Side-chain swaps in a minibinder against an OmpH family protein

The target was a bacterial OmpH family outer membrane protein.

Target sequence: MKKVVKVAGLTLALMTAGMGSAMADTKIGVVDMEQVFQRLPQREQVSAQLKREFEPRVRELQKLEQEGQKLVEKFQKDEAFMSKDQKKQNQEKLAKLQMEFNQKRQSFEQDNARRQGEERAKILKQVKSAIDQIARDGGYDLILENNATPYSSSKMDITSQVISKVGK

Starting minibinder sequence: SKLREVLEALKRAVSEGTNISENRKILAQFRIAPLEILLKMLEEGVPFDPEEVEKNMKKVEKFTEYLKSLN

Here is the predicted structure of the unmutated complex.
């Protein structure tokens, strides 16, 4: 008991002396990741790429909608003079068009979600690399995302530094 | 957002309408799904031609008014 207490006391004294002779204070940075993603110039390039990739596919879906419109208008216009078989054929054409539309829509949604995730992952990797470098260069011991704490002073905020480093 | 309001108005007109044929329900689906895709892309920060978005919204609004007139 007494030996353990004496050793613990010496350990505290040595830690205190070390702190007094060095800049041993813990340095913490806080980053707003949402603001980083919204303000990165790469966001505009990614958005333009995704628009070019998916805009033709939206137009394809619009074309199928226009074809469906024509079938419905034909039915409404000619219904009184259509045979039972002609009404059935019109309904079968519309159902086939609906199936094609739904298949292309589902493929579009899956591809869009995948592409969005891929682009976000690429940016996240760049952001993490920039944060690591800022931490090394600035002597940071810990960098938190701002949603991990209810408060941080603006002195700790490195969000603009992160944006600047990733954007180069 | 206006785009979301326009979509919800059509969905409501279809679900509450009592005089809506199967063909009109199918056409409503053709109009709802592309606009939902545009809304999702815009919310994710992918811009679309504002004229194309407005054109699609007007088609949906016009169709919604038509469906309501059938009641």
């Amino acid at each position: 008991m007494k030996k353990v207490v004496k050793v613990a006391g010496l350990t505290l004294a040595l830690m205190t002396a070390g702190m007094g002779s060095a800049m041993a204070d813990t340095k913490i940075g806080v980053v707003d990741m949402e603001q980083v993603f919204q303000r990165l110039p790469q966001r505009e390039q990614v958005s333009a790429q995704l628009k070019r990739e998916f805009e033709p596919r939206v137009r394809e879906l619009q074309k199928l909608e226009q074809e469906g419109q024509k079938l419905v208008e034909k039915f409404q216009k000619d219904e009184a003079f259509m045979s039972k078989d002609q009404k059935k054929q019109n309904q079968e054409k519309l159902a086939k068009l609906q199936m094609e539309f739904n298949q292309k829509r589902q493929s579009f949604e899956q591809d869009n979600a995948r592409r969005q995730g891929e682009e976000r992952a690429k940016i996240l990797k760049q952001v993490k690399s920039a944060i690591d470098q800022i931490a090394r260069d600035g002597g940071y011991d810990l960098i938190l995302e701002n949603n991990a704490t209810p408060y941080s002073s603006s002195k700790m905020d490195i969000t603009s530094q992160v944006i600047s480093k990733v954007g180069k | 957002s206006k785009l979301r309001e326009v979509l919800e108005a059509l969905k409501r007109a279809v679900s509450e309408g009592t005089n809506i044929s199967e063909n009109r329900k199918i056409l409503a689906q053709f109009r709802i799904a592309p606009l939902e895709i545009l809304l999702k892309m815009l919310e994710e920060g992918v811009p679309f031609d504002p004229e194309e978005v407005e054109k699609n919204m007007k088609k949906v609004e016009k169709f919604t008014e038509y469906l309501k007139s059938l009641n």

All structures and changes in binding described here were predicted by computer, and none was measured experimentally.

The first swap, N56F in the binder's third helix, was predicted to diminish binding relative to the starting design. N56 had formed a hydrogen bond with target Q62, which a phenylalanine ring cannot reproduce. That loss may explain the result, although the variant could not be placed reliably on the target.

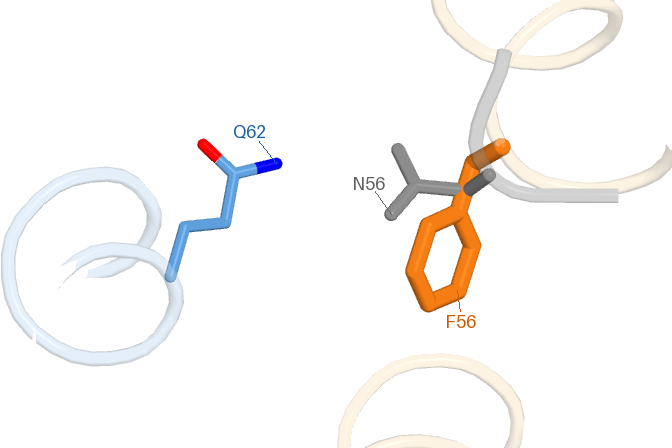
N56F beside target Q62, with the old side chain in gray, the new one in orange and the target in blue. Here and below, any dashes link polar atoms that lie close in one sampled model; a bond that most other predictions lack is treated as absent in the text.

The R31Q variant, altered in the second helix, was predicted to bind more weakly than the start. R31 had rested against target E65, formed a salt bridge with it and hydrogen-bonded to target Q69. No dependable complex emerged with glutamine, which is shorter and lacks the charge needed for the salt bridge.

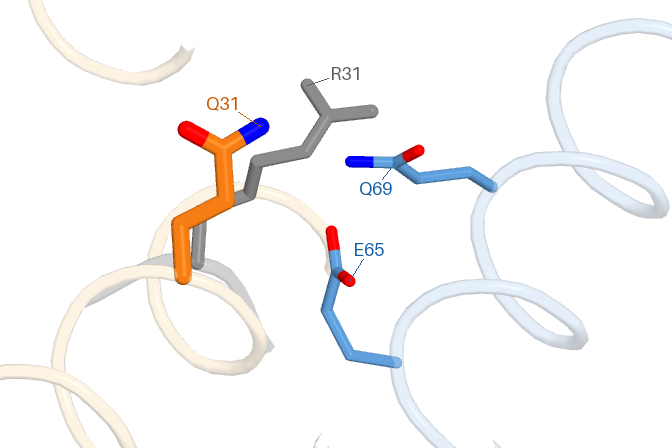
R31Q with target E65 and Q69.

N23E, also in the second helix, left predicted binding about the same. N23 had touched target V72 and L94 and hydrogen-bonded to Q91, whereas the glutamate lay against target F75 and L94. The exchange of contacts was apparently an even one, and the swap was not kept.

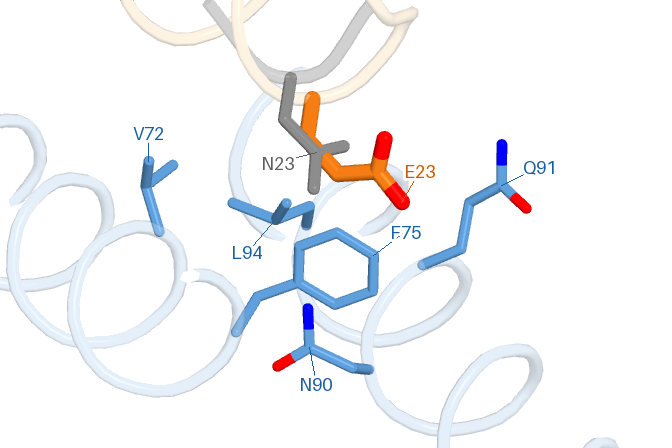
N23E among target V72, F75, N90, Q91 and L94.

Weaker binding was predicted for I26Q, one turn along the same helix. The isoleucine had sat against target L94 and Q98, and the variant's position on the target was uncertain. A polar amide is probably a poorer neighbor for that leucine than a branched hydrocarbon.

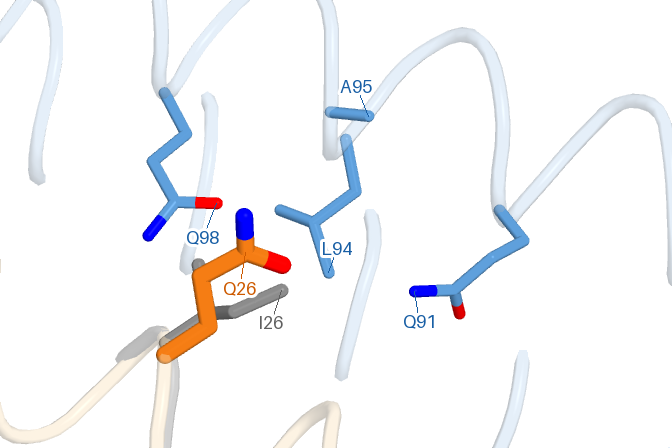
I26Q laid onto the starting design's pose, near target Q91, L94, A95 and Q98.

E22P was predicted to diminish binding. Binder E22 had no steady contact with the target, so lost contacts do not explain the result, and the variant gave no trustworthy pose. Proline lacks a backbone amide hydrogen and may have disturbed this part of the second helix. The start remained the best design so far.

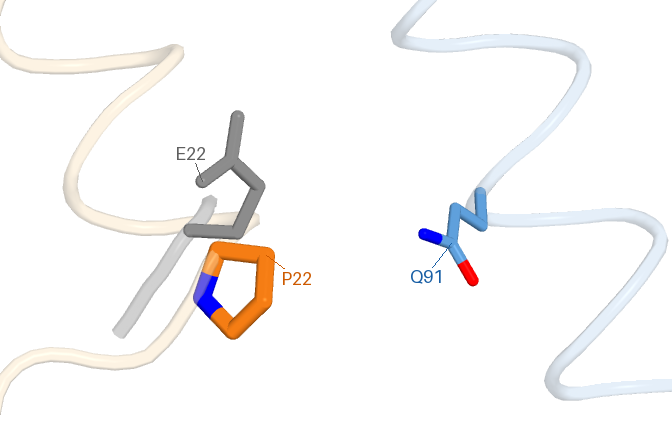
E22P with target Q91.

With R24E in the second helix, the binder was predicted to bind far more tightly. Both arginine and glutamate only grazed target Q76, so the local contacts do not account for the gain. Elsewhere, binder E44 gained a hydrogen bond to target N112, and binder N23 lost contact with target L94. Removing a positive charge near a lysine-rich stretch of the target may have helped. This variant became the best design so far.

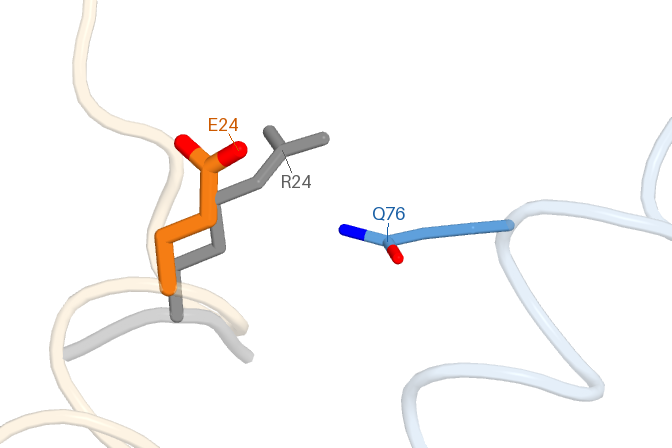
R24E next to target Q76.

F30H, made on the R24E design, was predicted to diminish binding sharply. From the middle of the second helix, F30 had nestled among target E65, G68, L97, Q98 and F101. Histidine's smaller, more polar ring presumably suits this partly hydrophobic pocket poorly, though its own contacts could not be established.

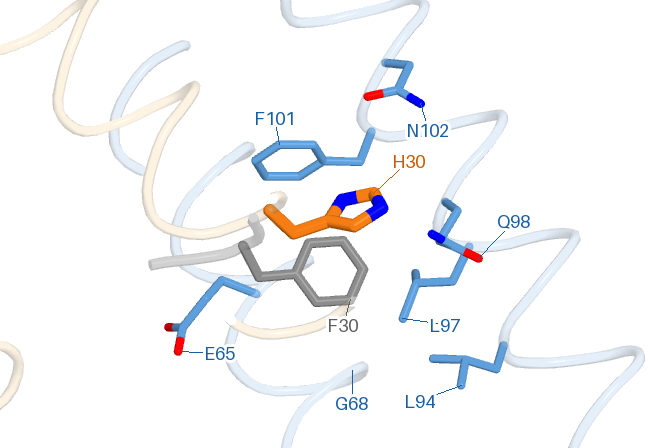
F30H laid onto the R24E design's pose, with target residues including G68, L97, Q98 and F101.

The F30V variant was predicted to bind far more weakly than the best design so far, and it had no well-defined placement. Valine is hydrophobic but probably too short to reach target L97 and F101 as the ring had. It is also less favorable in a helix.

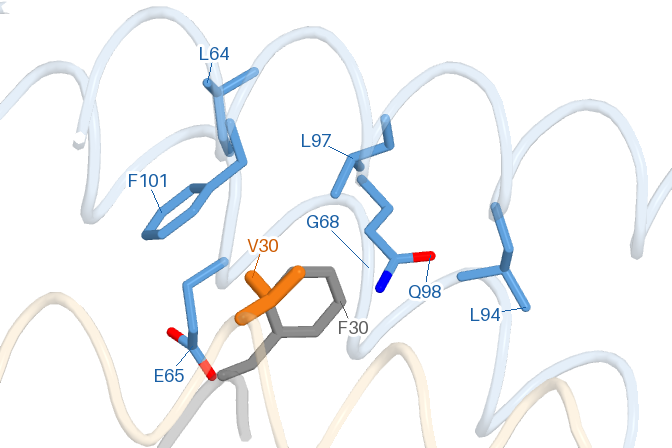
F30V among target L64, E65, G68, L94, L97, Q98 and F101.

I37T, farther along the second helix, was predicted to diminish binding greatly. I37 had leaned on the ring of target F108. Threonine keeps the branched shape but is smaller and carries a hydroxyl, so it likely covers that ring less well. The modelled complex was too uncertain to confirm this.

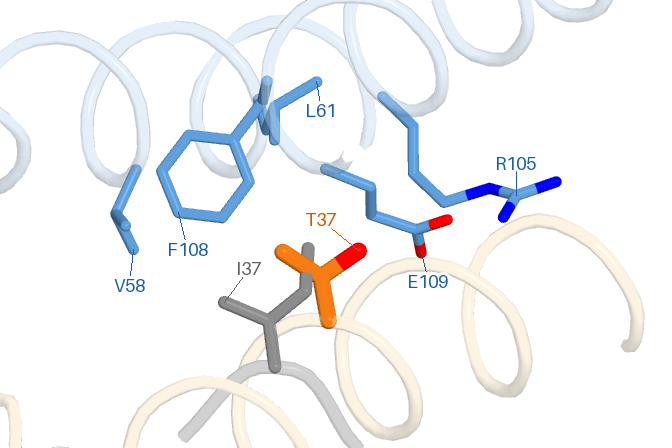
I37T with target V58, L61, R105, F108 and E109.

E24Q was predicted to boost binding over the R24E design. Like the glutamate, the glutamine only brushed target Q76, while binder L38 gained a contact with target V58. The contacts at position 24 again offered little explanation, but the order of glutamine, then glutamate, then arginine suggests that the earlier gain came from removing arginine and did not require a negative charge. Q24 was carried forward.

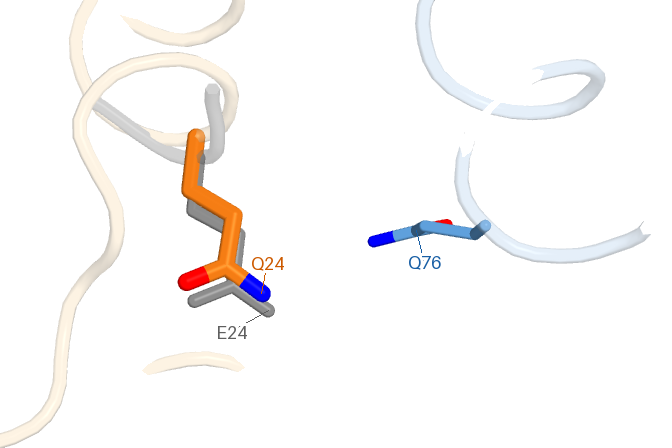
E24Q next to target Q76.

On the Q24 design, F30Y was predicted to make binding much weaker. Tyrosine adds only a hydroxyl to the ring that had lain against target G68, L97 and F101, yet no reliable arrangement of the two proteins was found. The pocket may lack either room or a hydrogen-bond partner for that group.

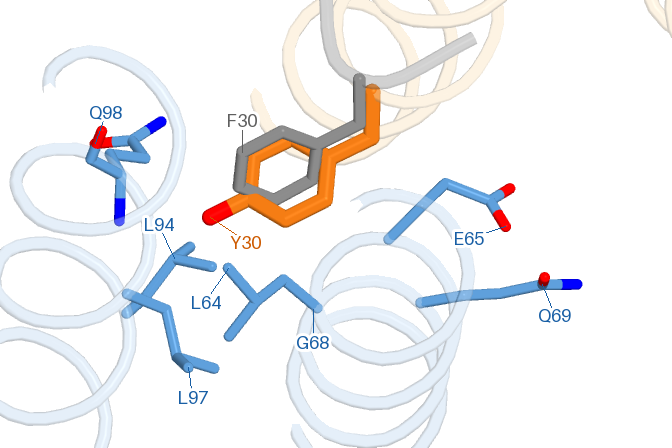
F30Y among target L64, E65, G68, Q69, L94, L97 and Q98.

The F48N variant, changed in the loop between the second and third helices, was predicted to bind far more weakly. F48 had covered target E55 and V58. A small, polar asparagine probably cannot replace that broad nonpolar surface, and the variant's binding position was left unresolved.

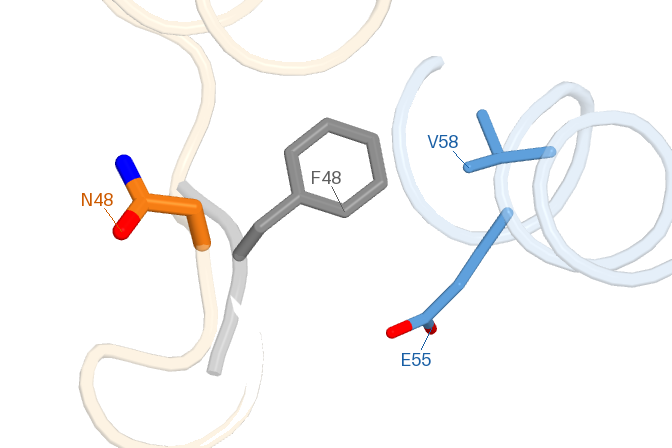
F48N laid onto the Q24 design's pose, beside target E55 and V58.

F30V was tried again, now alongside Q24, and was predicted to diminish binding just as it had before, by a large margin. The ring's contacts with target E65, G68, L97, Q98 and F101 gave way to no credible pose. The better residue at position 24 evidently did not compensate.

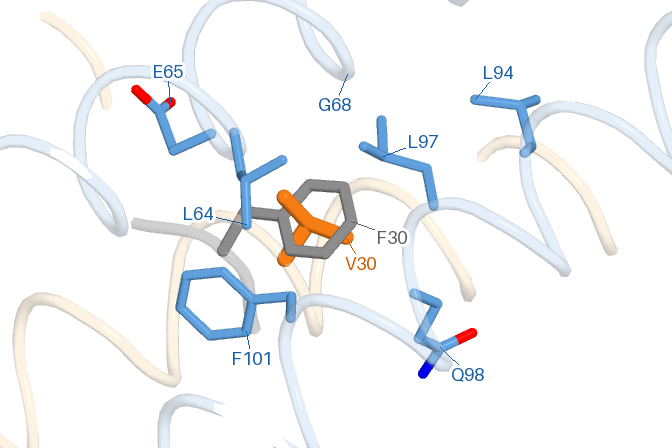
F30V in the Q24 design, with target residues including E65, G68, L97 and F101.

Much weaker binding was predicted for G45S, in the loop after the second helix. The backbone of G45 had hydrogen-bonded to target S47, and the serine variant could not be positioned with confidence. Glycine allows backbone angles that strain other residues, so the swap may have reshaped the turn that presented this bond.

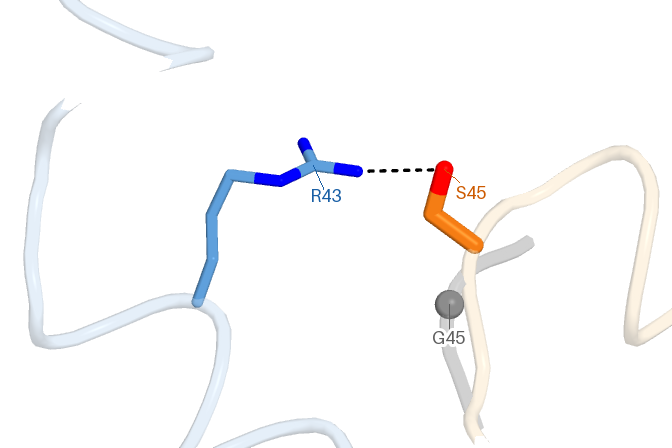
G45S with target R43.

The F30K variant was predicted to bind far more weakly, leaving the Q24 design as the best so far. Lysine would put a flexible, charged chain where the flat ring had met target L97 and F101. No convincing complex was obtained, plausibly because burying that charge is costly despite the nearby target E65.

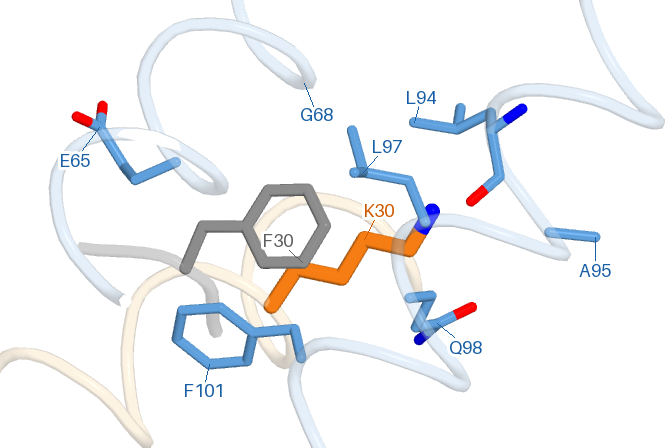
F30K laid onto the Q24 design's pose, with target residues including E65, L97, Q98 and F101.

P34I, within the second helix, was predicted to boost binding greatly. The proline had contacted only target F101, whereas isoleucine kept that contact and also reached target L61, Q62 and E65. Binder L27 newly met target E65, and binder F48 extended to target K51 and F54, while binder F30 lost target G68 and binder L38 lost target V58. The larger hydrophobic side chain probably filled space that proline had left open, and restoring a backbone amide hydrogen may also have steadied the helix. The swap was kept.

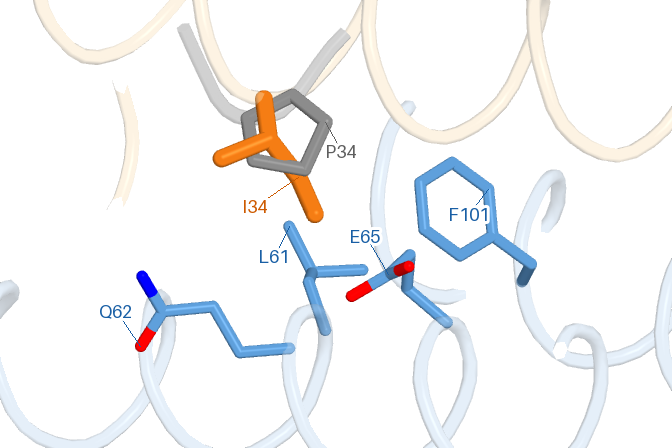
P34I among target L61, Q62, E65 and F101.

The best design overall thus differed from the start by R24Q and P34I, and it was predicted to bind far more tightly than the start, with a confidently modelled interface.

Final sequence: SKLREVLEALKRAVSEGTNISENQKILAQFRIAILEILLKMLEEGVPFDPEEVEKNMKKVEKFTEYLKSLN

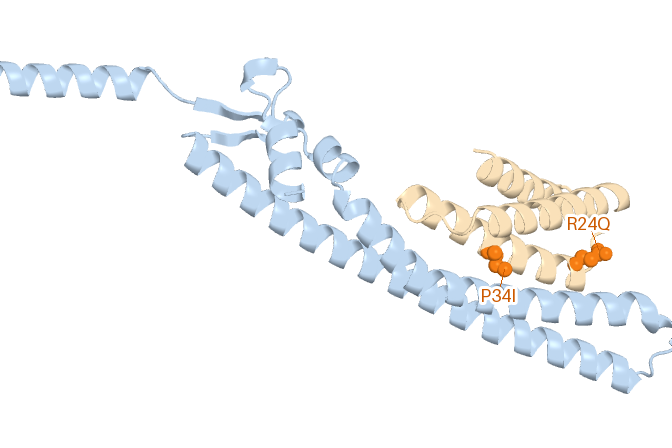
The whole final complex, with the target in pale blue, the binder in pale orange and the side chains changed by R24Q and P34I as orange spheres.

For this target, the predictions favored a binder with a hydrophobic stripe along its second helix. That meant isoleucine at position 26 against target L94, phenylalanine at 30 against target L97 and F101, isoleucine at 34 against target L61 and F101, and isoleucine at 37 against target F108. Binder position 30 accepted none of histidine, valine, tyrosine or lysine, which points to a need for a large, wholly nonpolar side chain. The following loop was best with glycine at 45 and an aromatic ring at 48, facing target F54 and V58.

Around that core, the predictions favored a positive charge at binder position 31 to pair with target E65, and neutral glutamine at 24. Asparagine was preferred to phenylalanine at 56, although its hydrogen bond was absent from the final model, and position 23 accepted asparagine or glutamate. The features to avoid were smaller or more polar replacements for the hydrophobic contacts, arginine at 24, serine at 45, and proline at 22 or 34 in the contacting helix.